# Nanobody substitutions against a Halobacteriales DUF1795 domain-containing protein

Target sequence: MRRRELCAGAAGLVAGLAGCAATQQEFEFESTPATFADGAVAEAGYESEGTEEVVVERTVTAGGSERDVTVTNHSTEYTREVTLAETPRSLVVAVAFSTPSMAVAGQEFNPIAAESRRELAGRMRDRIAERLDGEGPDDLAAVTERETTVLGTSTTVGVFEGTIVLEAGERQLRLLVTRVEDNQDYVVLGAAYPAELADEERPRVETLFGAVEHGEES

Starting nanobody, numbered sequentially along the chain: QVQLVESGGGLAKPGGSLRLSCVATGTLSRIFSMGWYRQAPGKDRELVAEIISTGSIDYADSVKGRFTISRDDAKNAVYLQMSDLKSEDTAVYYCNIVIDTGSGFGLDFEDYWGQGTRVTVSS

Folding the sequences together gives this model.
Amino acid sequence: MRRRELCAGAAGLVAGLAGCAATQQEFEFESTPATFADGAVAEAGYESEGTEEVVVERTVTAGGSERDVTVTNHSTEYTREVTLAETPRSLVVAVAFSTPSMAVAGQEFNPIAAESRRELAGRMRDRIAERLDGEGPDDLAAVTERETTVLGTSTTVGVFEGTIVLEAGERQLRLLVTRVEDNQDYVVLGAAYPAELADEERPRVETLFGAVEHGEES
Amino acid sequence: QVQLVESGGGLAKPGGSLRLSCVATGTLSRIFSMGWYRQAPGKDRELVAEIISTGSIDYADSVKGRFTISRDDAKNAVYLQMSDLKSEDTAVYYCNIVIDTGSGFGLDFEDYWGQGTRVTVSS
């Protein structure tokens, strides 16, 4: 955590520090990467695309004062090549995403903490659509829920279906998403694949979700 | 594209009240925050009040107890009820909305601002 000295100005120094307009506090938050264990990735037939750092800078207001916040998130994406015709690798994807709790003055500023599983699934579909120069209409529908254990925590996996519109035409995607809190991070797990593959892809995704690594257990 | 339209400004006497409104239109997917800033002549723009997506509300110390922020999600609107107005509340008030345009689970915030509505408090 980084903090810049407030020039609230002891009254006796106000004139000498009048030019010190830097009364802001600076905060840095960084998640620990989340990944799927290499053995599980190989067993599920996926390949790692690597871990990416995503750095966000934002000014927030907490306790009546502006605070500068820098957040480093980690996203590890995995893809699988399938034999279904006209299915790019980016349509068969799993992700382990970690983002830190951003508590400042008793307030949580990370929107991921409060988003529903439907909203999280929407984020995943929008990312896939963006990578493929397509569109993701706001049509996600809940299909079912499944229980699982992630990082020792019982959690609900939301299963959704929705449309992705590509140059080659519309596809129905099945999306799976869950979130757990671990070591002051939010860990979001997601997977997406063409709905035609749901029966064969589900057990592969379950293998991945059951083998998450995060933080000190690495 | 996001557009913000403020209304409700005007002249008030000390101790009076005004209610500012801001209506947002356009692509309003992942809203992170909605709020009000103000800028008095010769001063920097400052936060007045803000509601963030996690449910937290914050006020500048100078307006606590006198101003109340609220929102109407069905109308994509945010309001500032201003009571017990003082001459130092004289400013142009700007609506601000912050949208998360990040790819996937990433966070990438963009600010949108209204044109401003003038509030003048004088006897």
């Amino acid at each position: 955590m980084r903090r810049r000295e407030l020039c609230a100005g002891a009254a006796g120094l106000v004139a000498g520090l009048a030019g010190c307009a830097a009364t802001q506090q600076e905060f840095e938050f960084e998640s620990t990467p989340a990944t799927f264990a290499d053995g599980a990735v190989a067993e599920a037939g996926y390949e790692s695309e690597g871990t990416e750092e995503v750095v966000v800078e934002r000014t927030v207001t907490a306790g009546g004062s502006e605070r500068d916040v820098t957040v480093t998130n980690h996203s590890t994406e995995y893809t699988r090549e399938v034999t279904l015709a006209e299915t790019p690798r980016s349509l068969v994807v799993a992700v382990a995403f970690s983002t830190p709790s951003m508590a400042v003055a008793g307030q949580e500023f990370n929107p991921i903490a409060a988003e529903s599983r439907r909203e999280l699934a929407g984020r995943m579909r929008d990312r896939i659509a963006e990578r493929l120069d397509g569109e993701g209409p706001d049509d996600l529908a809940a299909v079912t829920e499944r229980e699982t254990t992630v990082l020792g925590t019982s959690t609900t996996v939301g299963v959704f279906e929705g449309t992705i519109v590509l140059e080659a035409g519309e596809r129905q995607l099945r999306l799976l998403v869950t979130r757990v809190e671990d070591n002051q991070d939010y860990v979001v797990l997601g997977a997406a694949y063409p709905a035609e593959l749901a029966d064969e892809e589900r057990p592969r995704v379950e293998t991945l979700f059951g083998a998450v690594e995060h933080g000190e257990e690495s | 594209q996001v557009q913000l339209v403020e209304s409700g400004g005007g002249l008030a006497k000390p101790g009076g009240s005004l209610r500012l409104s801001c209506v947002a239109t356009g692509t309003l997917s992942r809203i992170f925050s909605m709020g009000w800033y103000r800028q008095a002549p010769g001063k920097d723009r400052e936060l007045v009040a803000e509601i963030i997506s996690t449910g937290s509300i914050d006020y500048a110390d100078s307006v606590k107890g006198r101003f109340t922020i609220s929102r109407d999600d069905a109308k994509n609107a945010v309001y500032l009820q201003m009571s017990d107005l003082k001459s130092e509340d004289t400013a142009v008030y700007y609506c601000n909305i912050v949208i998360d345009t990040g790819s996937g689970f990433g966070l990438d915030f963009e600010d949108y601002w209204g044109q401003g509505t003038r509030v003048t408090v004088s006897s």

All structures and binding effects here are computed predictions, and none has been tested experimentally.

## Design 1: S53T and Y59F

With S53T and Y59F in CDR2, predicted binding is essentially unchanged. Threonine adds a methyl group and rests against target P111, which serine only grazed. F59 brushes target G64, whereas tyrosine had no consistent partner. The starting nanobody remains the current lead.

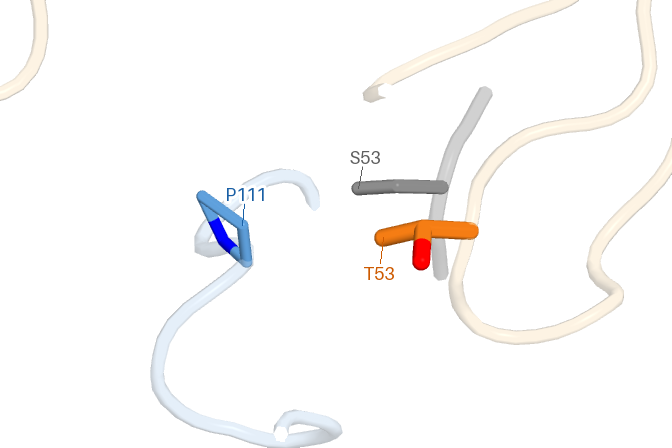
S53T beside target P111, with the old side chain gray, the new one orange and target residues blue. Dashes in these pictures mark polar contacts in a single prediction; some don't hold up in repeat predictions, and the text doesn't count them.

## Design 2: R30L and F109Y

Combining R30L in CDR1 with F109Y in CDR3 is predicted to be severely damaging, and the model cannot place the nanobody reliably. In the lead, R30 forms a salt bridge with target D126 and lies against target R123 despite their like charges. Binder F109 covers target V56, R58 and P111. Losing the salt bridge or adding a hydroxyl to this largely nonpolar contact could be responsible.

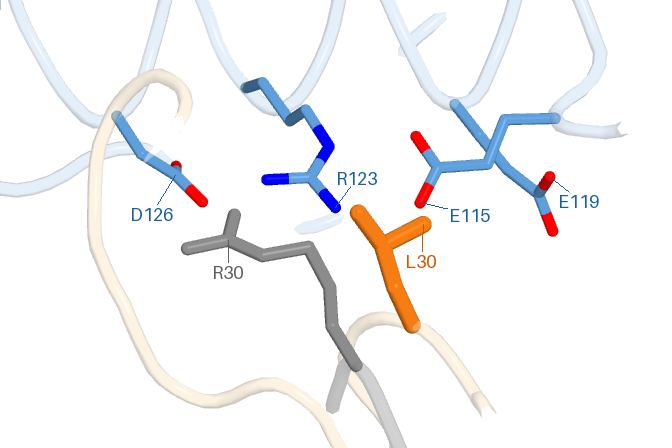
R30L with target E115, E119, R123 and D126.

## Design 3: S56W and L107I

S56W in CDR2 and L107I in CDR3 are predicted to be tolerated, without improving on the lead. Tryptophan keeps serine's contact with target Q107 and also reaches target F109. Isoleucine meets target V56 and P111 just as leucine does, consistent with a patch that accepts different hydrophobic shapes. Neither is kept.

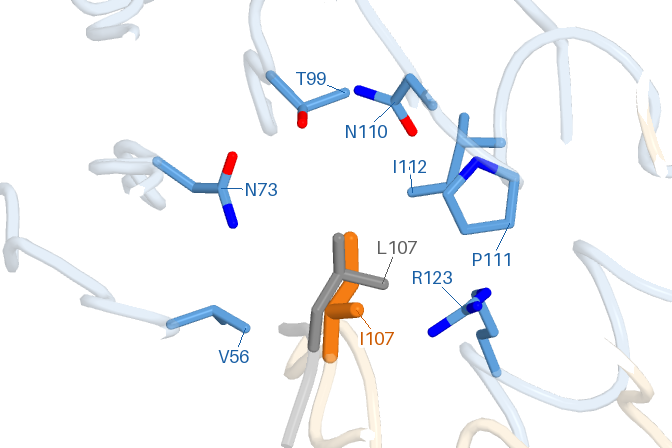
L107I with target V56, N73, T99, N110, P111, I112 and R123.

## Design 4: S53T and G104S

Pairing S53T with G104S in CDR3 gives weaker predicted binding. T53 again meets target P111. S104 retains glycine's backbone hydrogen bond to target R123 and adds contact with target R127, while binder S103 gains a backbone bond to R127. These additions do not explain the decline. Since S53T was tolerated in design 1, suspicion falls on G104S: the loop may need glycine's conformational freedom.

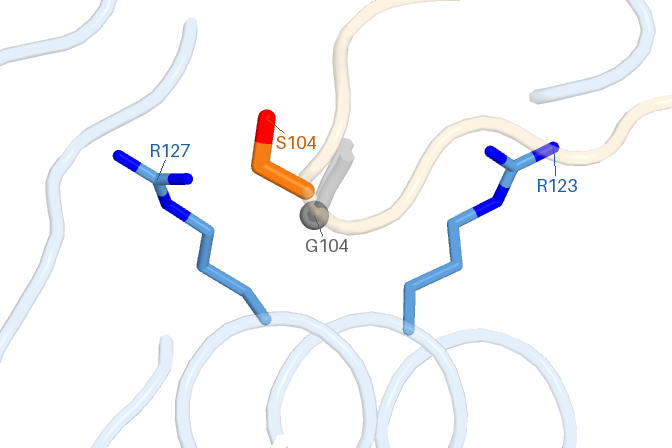
G104S beside target R123 and R127.

## Design 5: F32W and S103W

The nanobody carrying F32W in CDR1 and S103W in CDR3 is much less likely to bind, by the model, and has no dependable docked position. In the lead, F32 sits against target F109 and P111, and S103 hydrogen-bonds to R127 and E130 on a target helix. Tryptophan may be too bulky at either site.

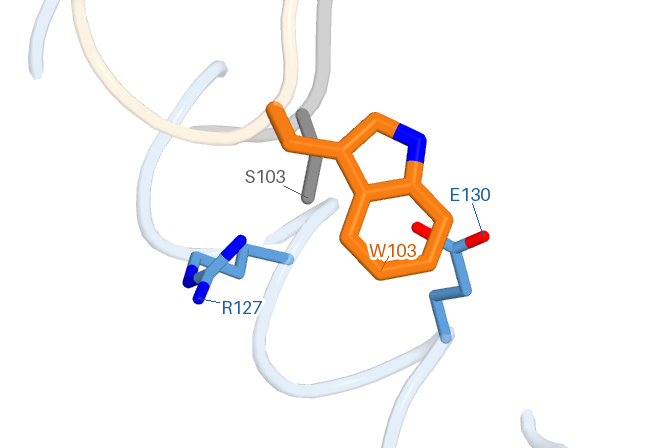
S103W beside target R127 and E130.

## Design 6: R30A and D100E

R30A together with D100E in CDR3 is predicted to bind worse, and the binding geometry becomes uncertain. Alanine cannot maintain R30's salt bridge to target D126. Glutamate preserves the charge that D100 offers target R123, but on a longer side chain. Either change could disturb the charge pairing along this helix.

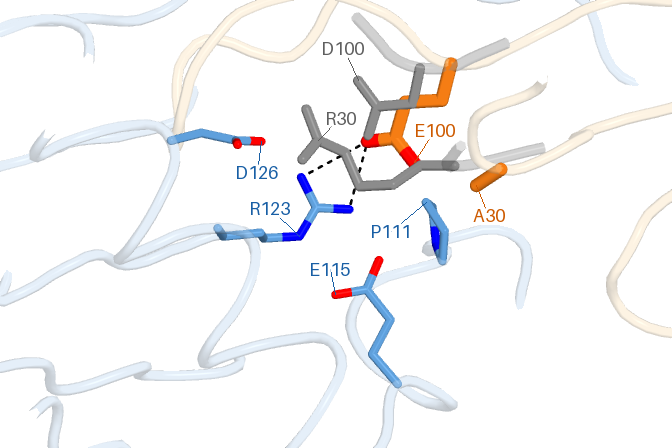
D100E and R30A with target P111, E115, R123 and D126.

## Design 7: G104A and F105G

G104A and F105G, neighbors in CDR3, weaken predicted binding. A104 still hydrogen-bonds to target R123 through its backbone and touches R123 and R127. F105 had occupied a pocket between target strand residues V95, F97 and V188 and helix residues L120, R123 and M124. Glycine only skims target V54, N73 and F97. Vacating this mostly hydrophobic pocket is a likely cost, although replacing G104 may also contribute.

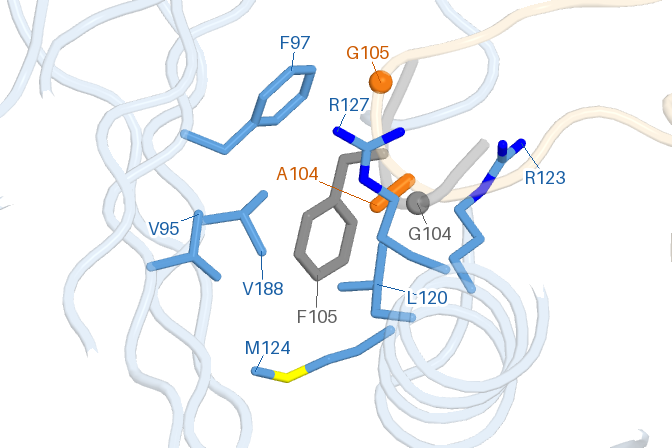
F105G and G104A with target V95, F97, L120, R123, M124, R127 and V188.

## Design 8: F32Y and S103P

With F32Y and S103P, the nanobody is predicted to bind better. Y32 keeps the ring contacts with target F109 and P111 and adds a hydrogen bond to the backbone of target F109. P103 gives up serine's hydrogen bonds to target R127 and E130 and instead leans against E130, possibly steadying CDR3 with its rigid ring. The backbone of binder I57 also gains a hydrogen bond to target Q107. Both substitutions enter the current lead.

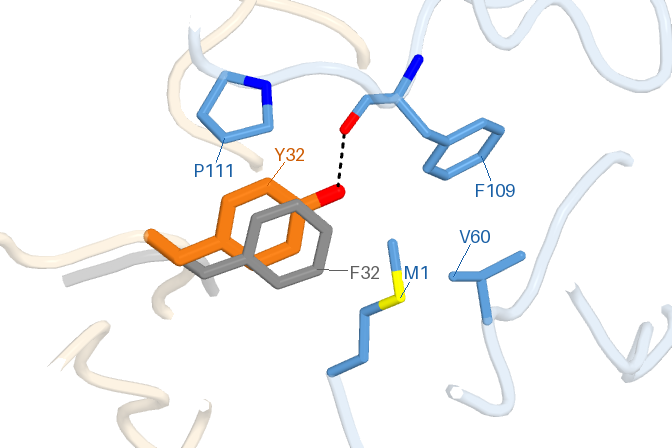
F32Y with target M1, V60, F109 and P111.

## Design 9: S53P and D111V

Introducing S53P and the CDR3 substitution D111V makes predicted binding far weaker. Serine lightly touched target P111 and A114, and proline retains only the faint A114 contact. Valine abolishes binder D111's salt bridge to R58 on a target strand and finds no lasting partner. That lost charge pair is a plausible cause, though proline could also strain CDR2.

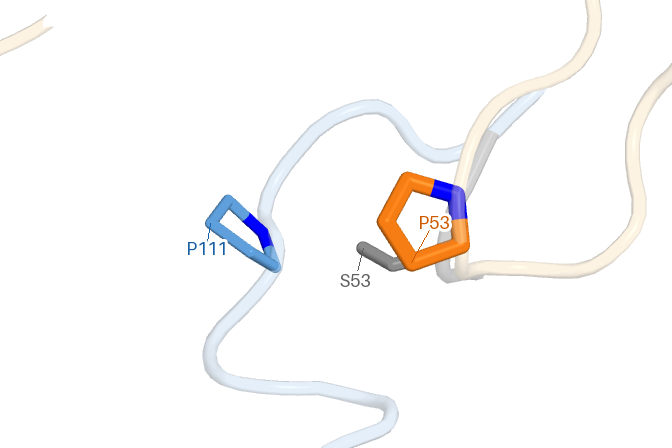
S53P beside target P111.

## Design 10: Y32F and S56G

The reversion Y32F, combined with S56G, leaves predicted binding about level with the current lead. F32 keeps the ring contacts but loses the hydrogen bond to target F109. G56 has only a marginal contact with target Q107, and binder D58 no longer rests on target A62. The Y32 hydroxyl thus appears dispensable, hinting that P103 mattered more in design 8, although S56G clouds the comparison. The lead retains Y32 and S56.

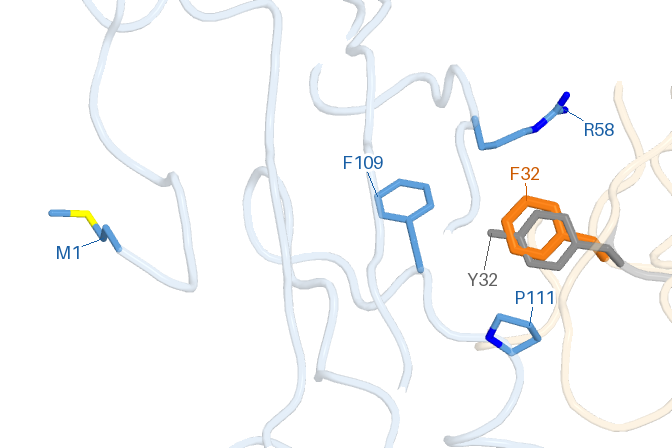
Y32F with target M1, R58, F109 and P111.

## Design 11: S53K and D58N

S53K and D58N, both in CDR2, are predicted to be advantageous. Lysine extends along target P111, A114 and E115 and forms a salt bridge with target E119, bringing positive charge to an acidic patch beyond serine's reach. Binder D58 had contacted target T61 and A62 and hydrogen-bonded to the backbone of G63 and G64. N58 bonds to target Q107 instead, while binder S56 and I57 lose their contacts with it.

Both changes make the nanobody more positive, which may suit this acidic region, but their contributions cannot be separated. This design becomes the current lead.

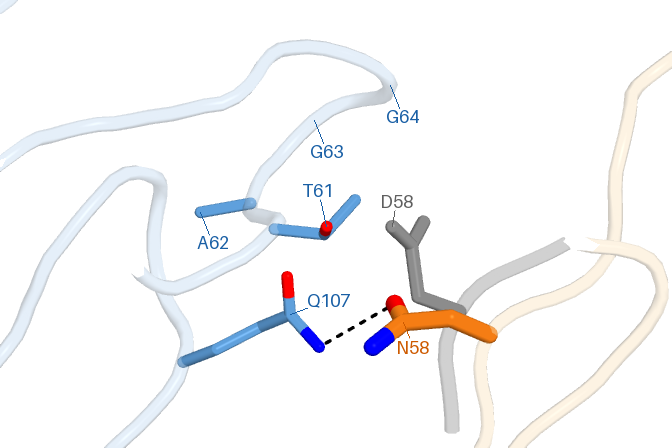
D58N with target T61, A62, G63, G64 and Q107.

## Design 12: D100E and F105Y

The design with D100E and F105Y is predicted to bind worse. E100 preserves the salt bridge to target R123 but approaches target E115, another negative charge. Y105 keeps contact with target F97, R123 and V188, adds I112 and hydrogen-bonds to the L120 backbone. Binder Y32 takes up a contact with target R58 as V98 loses one, and binder K53 and F109 lose contact with target P111. Charge repulsion or a polar group in the pocket could outweigh the new bond.

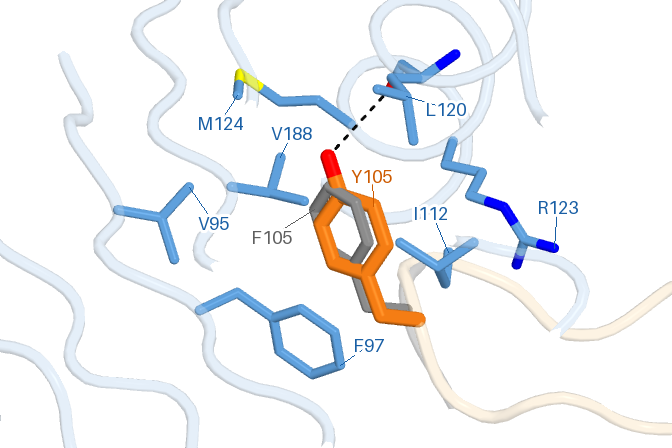
F105Y with target V95, F97, I112, L120, R123, M124 and V188.

## Design 13: R30G and L107Y

For R30G with L107Y, predicted binding is much weaker. G30 has no persistent target contact, so the salt bridge to target D126 disappears. Y107 retains leucine's contacts with target V56 and P111 and adds R123, while binder S56 touches target Q107 again. With the contacts at 107 preserved, removing R30 looks the likelier cause, in line with designs 2 and 6.

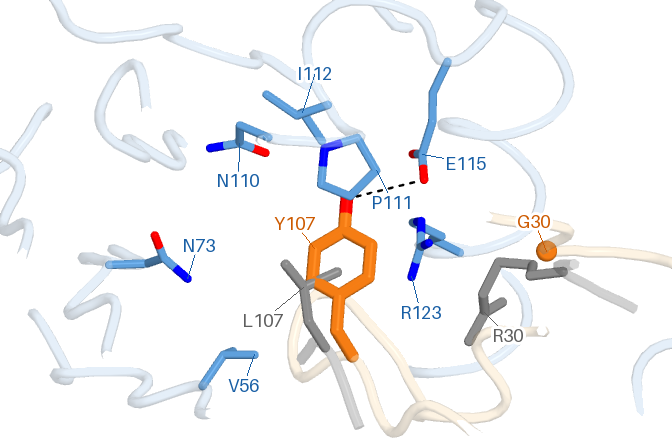
L107Y and R30G with target V56, N73, N110, P111, I112, E115 and R123.

## Design 14: D100L and G104D

D100L plus G104D is predicted to be highly damaging. L100 exchanges the salt bridge with target R123 for nonpolar contact with target P111. D104 keeps the backbone hydrogen bond to R123, but its carboxylate gains no salt bridge. Binder K53 and F109 lose contact with P111, and binder T54 with target F109. The lost charge pair could matter, as could placing another side chain at 104.

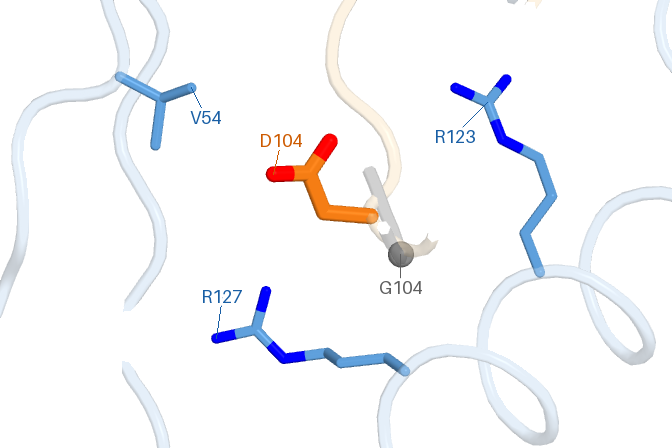
G104D with target V54, R123 and R127.

## Design 15: D100E and F105P

With D100E and F105P, binding is far less likely, by the model. E100 again pairs with target R123 while sitting near target E115. P105 touches target F97, I112 and R123 but does not reach V188. Binder S56 and I57 regain contact with target Q107, yet V98 and D111 disengage from target R58, and binder F109 from target P111. The decline exceeds that of design 12, which shares D100E, suggesting that proline serves this pocket and loop less well than an aromatic ring.

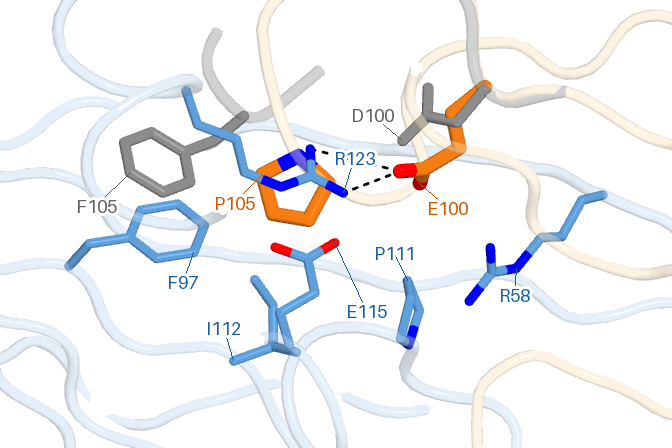
F105P and D100E with target R58, F97, P111, I112, E115 and R123, the old binder superimposed on the new pose.

## Design 16: D100L and L107Y

Bringing D100L and L107Y together strengthens predicted binding. L100 again trades the target R123 salt bridge for contact with target P111, and Y107 spans target V56, P111 and now I112. Binder S56 hydrogen-bonds to target Q107, P103 meets target R127, and F105 reaches target V95. Binder K53 and F109 lose contact with P111.

Nonpolar coverage around P111 and I112, with one less negative charge near target E115, may more than repay the lost salt bridge. The result also points to R30G and G104D as the main liabilities in designs 13 and 14, although L100 and Y107 may depend on each other. Both join the current lead.

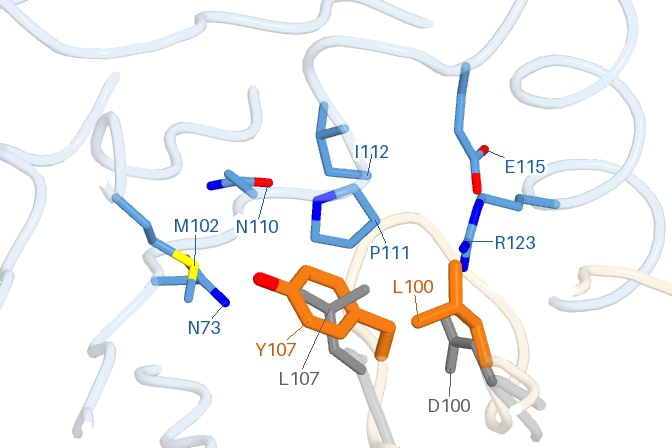
L107Y and D100L with target N73, M102, N110, P111, I112, E115 and R123.

## Design 17: Y32M and G104W

Y32M with G104W is predicted to bind far worse, and no reliable complex emerges. Methionine removes the aromatic ring beside target P111 and the hydrogen bond to target F109. Tryptophan adds great bulk where G104 lies close enough to bond to the target R123 backbone, so crowding is plausible. Neither is kept.

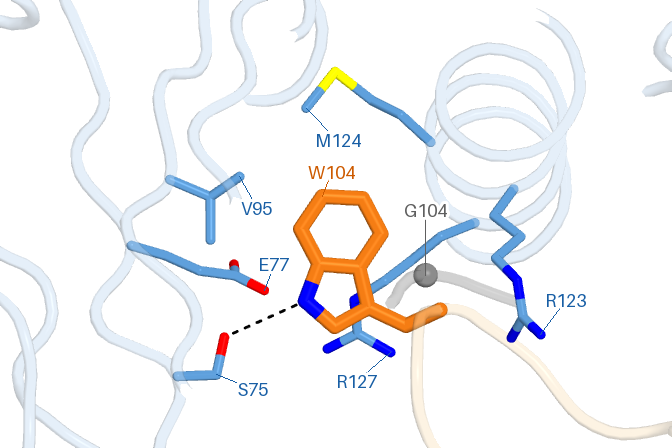
G104W with target S75, E77, V95, R123, M124 and R127.

## What the predictions favor

Design 16 is the best overall, carrying F32Y, S53K, D58N, D100L, S103P and L107Y. It is predicted to bind far better than the starting nanobody, with a confidently modeled interface.

Final sequence: QVQLVESGGGLAKPGGSLRLSCVATGTLSRIYSMGWYRQAPGKDRELVAEIIKTGSINYADSVKGRFTISRDDAKNAVYLQMSDLKSEDTAVYYCNIVILTGPGFGYDFEDYWGQGTRVTVSS

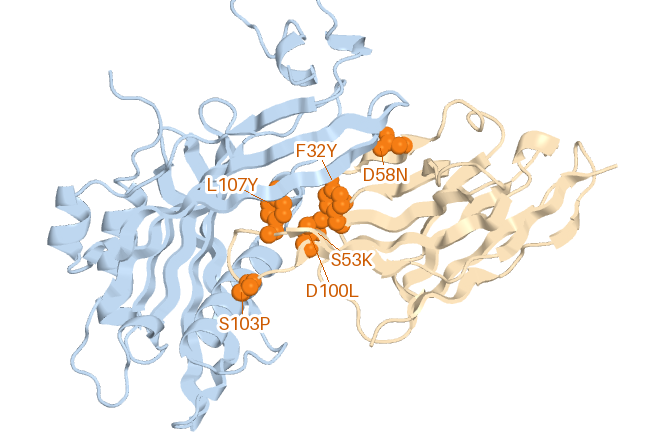
The final complex, with the target pale blue, the binder pale orange and side chains that differ from the start as orange spheres.

The predictions favor a largely hydrophobic CDR3. Binder F105 fills the pocket lined by target V95, F97, L120, M124 and V188. Leucine at 100 and tyrosine at 107, introduced together, cover the region around target P111, while binder F109 lies over target V56 and R58. Binder G104 and G106 offer backbone hydrogen bonds to target R123, with P103 resting against the same helix. At binder position 32, either phenylalanine or tyrosine suits target P111.

Around this core, the model favors complementary charges: binder R30 with target D126, K53 with target E119, and D111 with target R58. Neutral, polar N58 hydrogen-bonds to target Q107, while binder position 56 appears to accept very different sizes.

The changes to avoid are replacing binder R30, G104 or F105, or lengthening D100 to glutamate. Every design containing one has weaker predicted binding, as do those that remove the charge at 111 or put tryptophan or methionine at 32. All were tested in pairs, so the case is strongest at 30 and 104, where the decline recurs with different side chains and partners.